# Side-chain replacements in a minibinder against major sperm protein

The target was the major sperm protein of Diploscapter pachys.

Target sequence: MVNEPTYPEIEVHLPLSGGKAGENLKFPYLEGQSTIKLQNNSLTQKYAFKLKTNNHPAYQIAPVKGVLDANHNITIVVVRTRKPFKDDKLQISIVPISEADAKREIDDVFKRDDSKVMHKTINCLRG

Starting sequence of the 70-residue minibinder: SDKDKQVILELPIGNGTMYMAKTKEQWDKMSREELKKIFKLAGISDEEFEKNWDKIQKQAEEGFKKALDN

Predicted starting complex, target first:
Amino acid sequence: MVNEPTYPEIEVHLPLSGGKAGENLKFPYLEGQSTIKLQNNSLTQKYAFKLKTNNHPAYQIAPVKGVLDANHNITIVVVRTRKPFKDDKLQISIVPISEADAKREIDDVFKRDDSKVMHKTINCLRG
Amino acid sequence: SDKDKQVILELPIGNGTMYMAKTKEQWDKMSREELKKIFKLAGISDEEFEKNWDKIQKQAEEGFKKALDN
């Protein structure tokens, strides 16, 4: 297994599928909308987040980056337009930040602290 | 191609900024009501969205303009 940073206080919640907690985002009609909830269970540690997709003509993501404050959650809206699937993936990148970092450009923080970035990959499937 | 190039738009809303990833094609096809729905699902009230509509359009246009100039 490849070792990478993990931050167990950060939970990534996807909509339920078939009565189980979702591991993938599903779009049965090529288009539609779904959500991702990012939950920060730390009482003190802030995080920065950003999202990328390998099929950006098909996806509208809001917010695509931002700050996830201690003891907060945010909802990320993922809207799929009618485009072919191409092994679609969403990558969520998360890095711990200080109060001072929360006022910096988010991409600069990710670049500076690359070795501290946790990555999560979500498949976007038809059905 | 330029229509497939994703731009991260910095859209002013309230005291903060909504960072939204769009291609030019996605943005051009987006109706006002569709965009308002996306903001609403992301936690932004219709009232707050409407107050910022002109700024949102202006910032989006500037975002795509900057991307073309690079």

Every structure and binding outcome described here came from computational prediction, not from measurement.

## K37→S

The first mutant carried K37→S in the binder's second helix, and the predicted effect was neutral. A long, positively charged side chain gave way to a small polar one, but neither version could be placed reliably on the target, so there were no contacts to compare. The starting design remained the template, the best design so far and the parent of the next mutant.

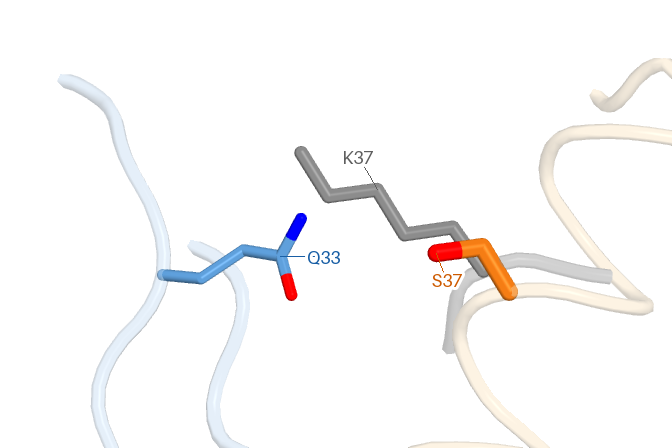
K37→S near target Q33, with the old side chain in gray, the new one in orange and the target in blue. Here and below, any dashes link polar atoms that lie close in one sampled model; the text follows the consensus of the predictions, so the two can differ.

## I8→L

In the binder's first strand, I8→L had a negative predicted effect. Leucine matches isoleucine in size but branches farther from the backbone and generally favors strands less. That may have mattered, although neither design had a dependable binding position from which to judge. The template kept I8.

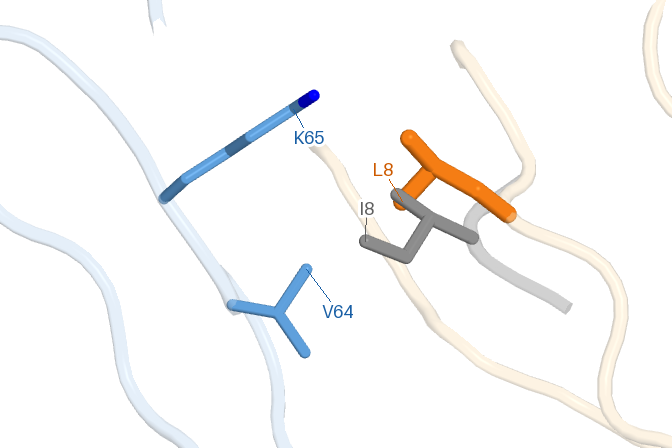
I8→L shown with target V64 and K65.

## Y19→R

The predicted effect of Y19→R, in the binder's second strand, was negative. The replacement exchanged an aromatic ring for a flexible, positively charged chain. Placement on the target was uncertain before and after, so no particular contact explained the decline, and the mutant was set aside.

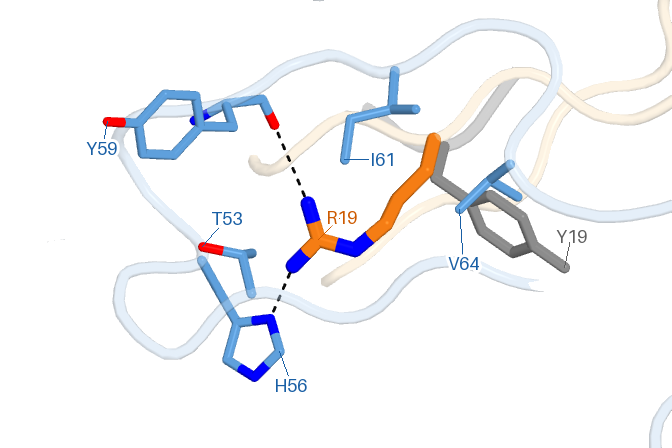
Y19→R with target T53, H56, Y59, I61 and V64, the old binder superimposed on the new pose.

## Y19→D

Y19→D put an acidic residue at the same position, and its predicted effect was also negative. Again no trustworthy complex emerged. Since both charges fared worse than tyrosine, loss of the ring was a plausible common cause. Y19 stayed.

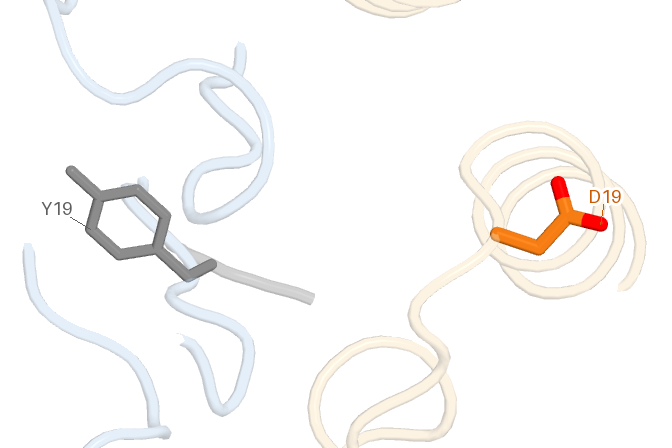
Y19→D, with the old binder superimposed on the new pose and no target residue near enough to draw.

## I8→V

Shortening the first-strand residue by I8→V had a positive predicted effect. The binder now took up a well-defined position, with its V8 resting against target V64. Valine retains the strand-favoring branch of isoleucine with one carbon fewer, and the smaller group probably fitted this hydrophobic contact more easily. This mutant became the template.

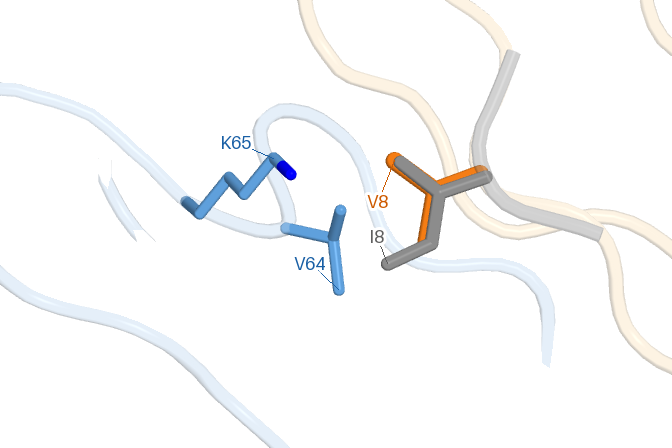
I8→V beside target V64 and K65.

## A42→N

For A42→N, in the binder's second helix, the predicted effect was strongly negative. The alanine had only grazed target A62, P63, T75 and V77, yet with asparagine the binder lost its defined position. A larger, polar group was probably hard to accommodate beside this mostly nonpolar patch, which suggested that even a light contact could leave little room for change. The template retained A42.

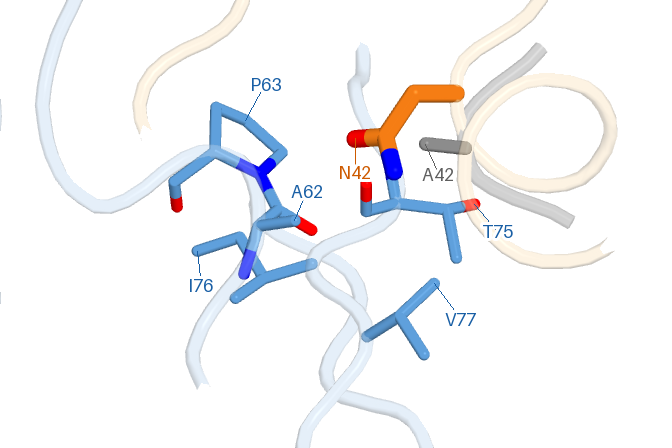
A42→N overlaid on the template's pose, with target A62, P63, T75, I76 and V77.

## Y19→D in the presence of V8

Repeated on the new template, Y19→D had a strongly negative predicted effect. Binder Y19 had formed a main-chain hydrogen bond with the backbone of target V64 and lain against target K65, whereas the mutant had no reliable placement.

Aspartate might seem a natural partner for lysine. However, it is a poor strand former and lacks a broad surface to lay along the lysine's carbon chain, so it may have undermined both strand pairing and packing. The replacement was dropped.

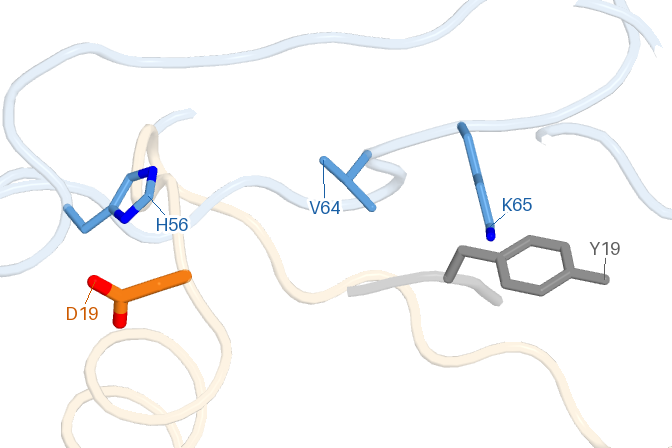
Y19→D overlaid on the template's pose, with target H56, V64 and K65.

## A21→H

A large negative predicted effect followed A21→H in the binder's second strand. A21 had been hydrogen bonded, backbone to backbone, to target I61 and had packed against target V64. With histidine, the arrangement of the complex became uncertain. Paired backbones must approach closely, and the bulky ring probably obstructed that approach. Alanine was kept.

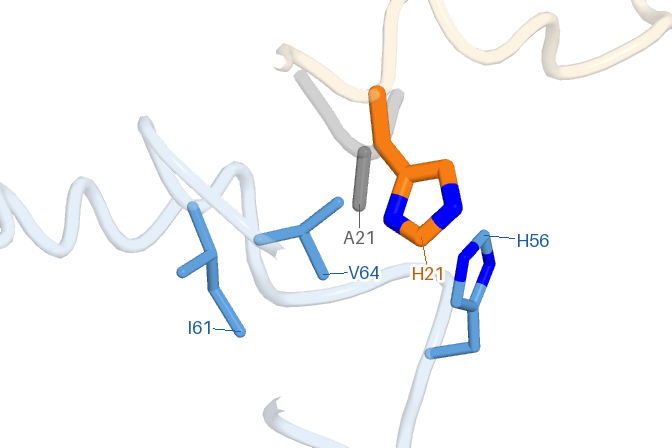
A21→H with target H56, I61 and V64.

## M20→L

At the neighboring strand position, M20→L was negative in its predicted effect. Binder M20 had rested on target A62, while the leucine mutant could not be positioned with confidence. Both residues are hydrophobic and similar in size, which pointed to shape: unbranched methionine may bend into a space that leucine fits poorly. The template was unchanged.

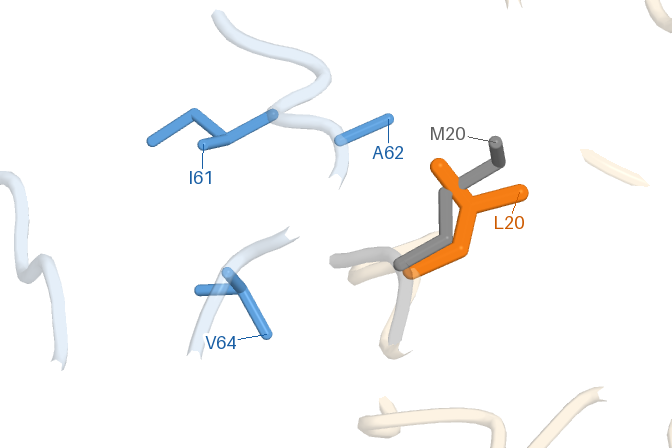
M20→L with target I61, A62 and V64.

## M30→Q

The replacement M30→Q, in the loop between the binder's helices, had a strongly positive predicted effect. Methionine had only brushed target Q60, but glutamine made a hydrogen bond to it. Elsewhere, binder L41 came to lie against target Q33.

A glutamine amide can both donate and accept hydrogen bonds, so it probably gave target Q60 a more suitable partner while preserving much of methionine's reach. The mutant, carrying V8 and Q30, became the template.

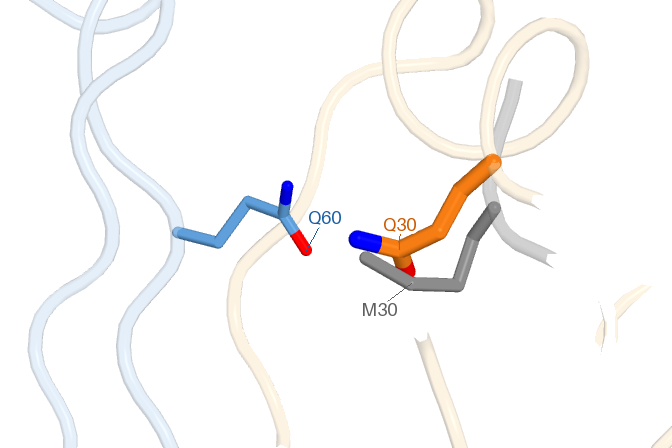
M30→Q beside target Q60.

## V8→I

Restoring the original first-strand residue by V8→I gave a negative predicted effect. Isoleucine still touched target V64, as valine had, but the contact between binder L41 and target Q33 disappeared. The extra carbon may have shifted how the binder sat, consistent with the earlier preference for the smaller residue. V8 was retained.

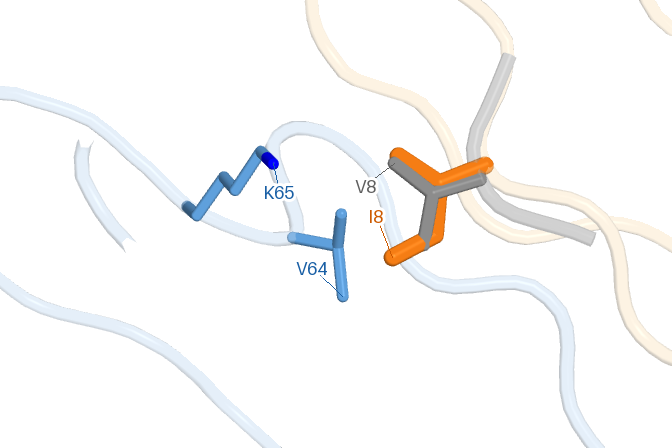
V8→I beside target V64 and K65.

## M20→F

With M20→F in the second strand, the predicted effect was strongly negative. The template's methionine had packed against target A62, but no dependable binding position was found with phenylalanine. Together with the leucine result, this suggested a confined site that accepted a flexible chain better than a branched one, and a rigid ring least of all. M20 stayed.

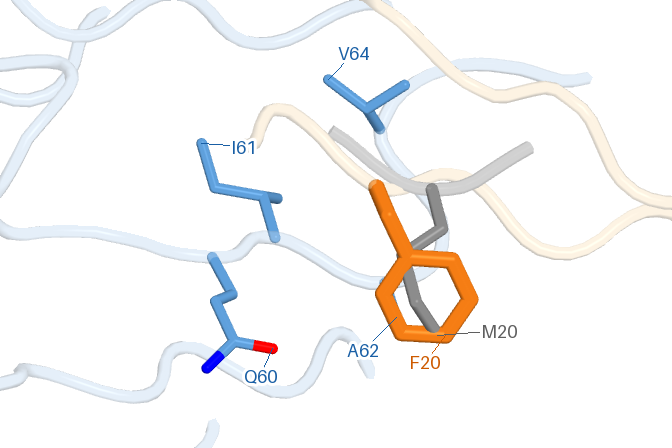
M20→F overlaid on the template's pose, with target Q60, I61, A62 and V64.

## Q26→W

In the binder's first helix, Q26→W produced a negative predicted effect. Glutamine had hydrogen bonded to the backbone of target H56, P57 and Y59 and leaned on target Q60. Tryptophan made no consistent contact, and the binder adopted a different pose. Its large ring probably could not reproduce the bonding of a slender amide, and the replacement was not carried forward.

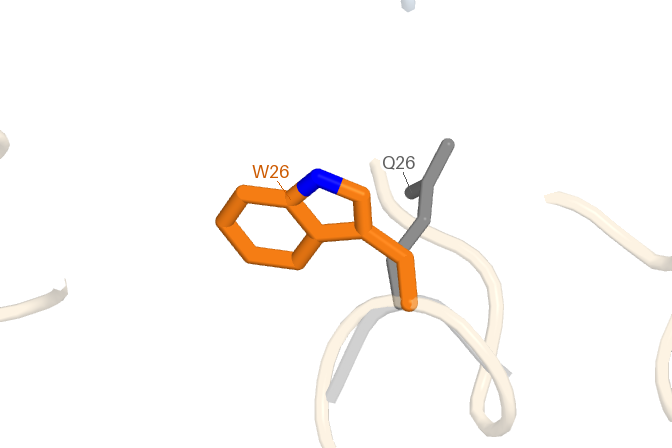
Q26→W, with the old binder superimposed on the new pose and no target residue near enough to draw.

## K22→S

The predicted effect of K22→S, at the end of the binder's second strand, was positive. Serine, like lysine, both hydrogen bonded to target Q60 and packed against it. The differences lay elsewhere: binder M20 gained contact with target Q60 and binder Q26 with target T81, while binder L41 parted from target Q33.

The shorter side chain may have let its neighbors settle closer to the target, and the L41 contact was evidently dispensable. The template now carried V8, S22 and Q30.

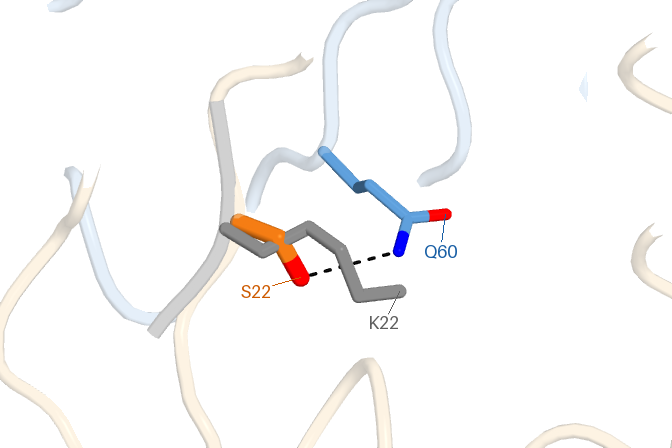
K22→S beside target Q60.

## Y19→M

Y19→M, in the second strand, had a strongly negative predicted effect. Tyrosine had paired with the backbone of target V64 and lain against target K65. In the mutant the binder sat differently, with M19 bonded through its backbone to that of target I61 and touching target H56, Y59, I61 and V64.

These new contacts thus belonged to a less favorable arrangement, suggesting that tyrosine helped hold the strands in their preferred alignment. The template kept Y19.

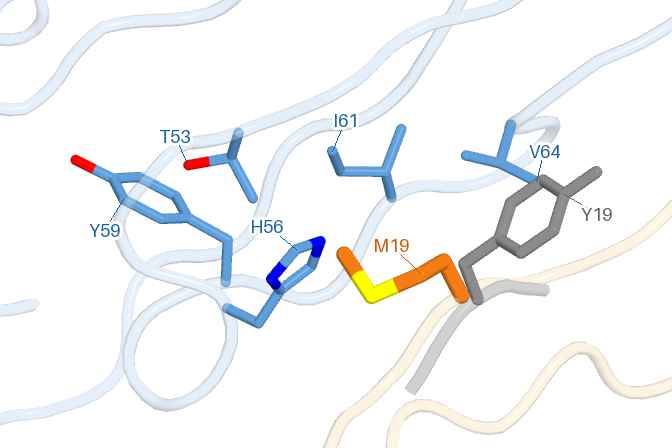
Y19→M with target T53, H56, Y59, I61 and V64, the old binder superimposed on the new pose.

## T23→Q

In the loop after the binder's second strand, T23→Q left the prediction essentially unchanged. Threonine had made only glancing contact with target H56 and P57. Glutamine hydrogen bonded to the backbone of target H56 and Y59 and rested on target P57. In addition, binder D4 reached target K83, and binder Q6 bonded to the backbone of target Y59.

Against these gains, binder Q26 lost its bonds to target H56 and P57, and binder M18 lost contact with target A62. The new glutamine may have competed with Q26 for the same stretch of backbone. T23 was retained.

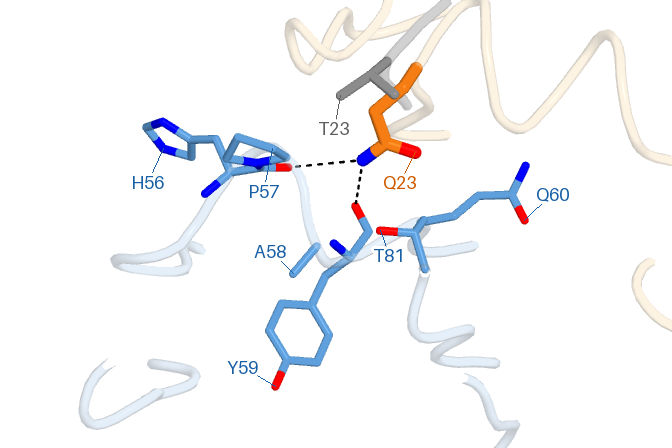
T23→Q with target H56, P57, A58, Y59, Q60 and T81.

## M18→A

Trimming a second-strand side chain by M18→A had a negative predicted effect. Methionine had covered target A62 and P63, whereas alanine made no lasting contact. A methyl group was apparently too short to reach this nonpolar surface, and the template kept M18.

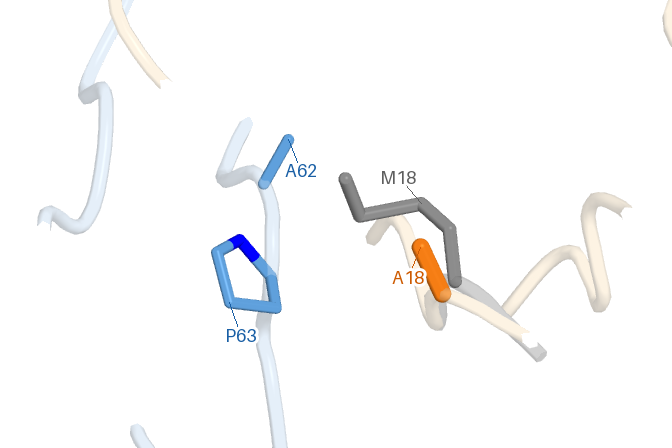
M18→A with target A62 and P63.

## S22→Y

For S22→Y, at the end of the second strand, the predicted effect was large and negative. Tyrosine still touched target Q60 but lacked serine's hydrogen bond to it. Binder D4, V8 and M20 lost their contacts with target P57, V64 and Q60, respectively, and binder E10 came near the similarly charged target E105. The ring probably displaced the binder enough to disturb the wider interface. S22 was kept.

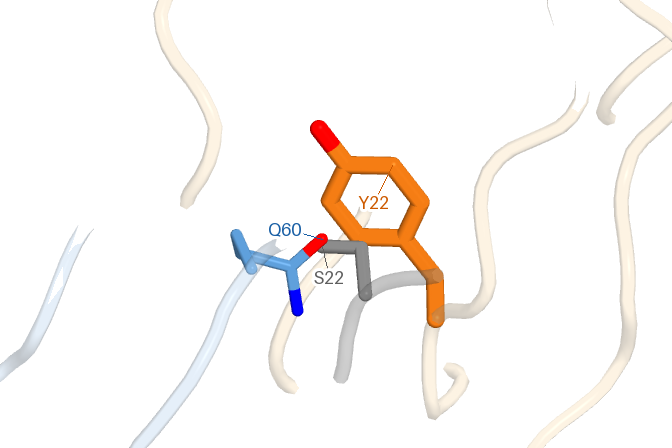
S22→Y beside target Q60.

## The resulting design

The best design overall combined I8→V, K22→S and M30→Q. Relative to the starting design, their joint predicted effect was strongly positive, and the interface was modelled with confidence.

Final sequence: SDKDKQVVLELPIGNGTMYMASTKEQWDKQSREELKKIFKLAGISDEEFEKNWDKIQKQAEEGFKKALDN

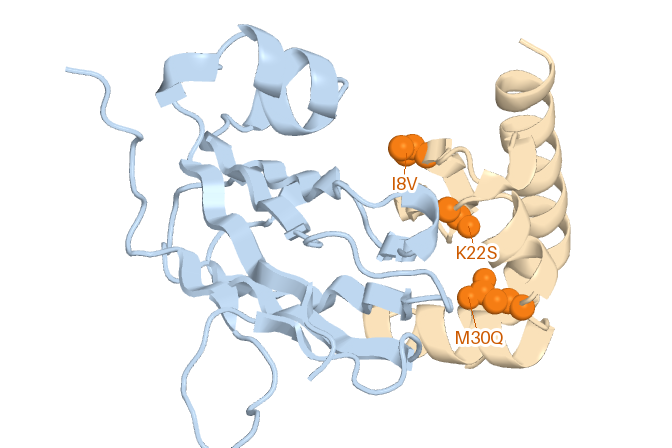
The whole final complex, with the target in pale blue, the binder in pale orange and the side chains that differ from the start as orange spheres.

## What the target wanted from a binder

The predictions favored a binder strand paired with the target's backbone, through binder Y19 to target V64 and binder A21 to target I61. Around this pairing they favored closely fitted side chains: valine at binder position 8 and alanine at 21 against target V64, tyrosine at 19 against target K65, and flexible methionines at 18 and 20 over target A62. Binder position 42 fared better as alanine than as asparagine.

Around target Q60, the preference was for polar partners, namely a small serine at binder position 22 and a glutamine at 30, with binder Q26 bonding to the nearby target backbone. The modelled interface also included a salt bridge from binder E25 to target K83, binder I38 against target V77 and V79, and binder D4 and Q6 against target P57 and H56, although these binder positions were never varied.

The predictions disfavored added bulk at binder positions 8, 21, 22 and 42, a branch or ring at 20, shortening at 18, tryptophan at 26, and charged residues or methionine at 19. Overall, they favored compact or flexible side chains that left the strand pairing intact, together with hydrogen bonds to target Q60.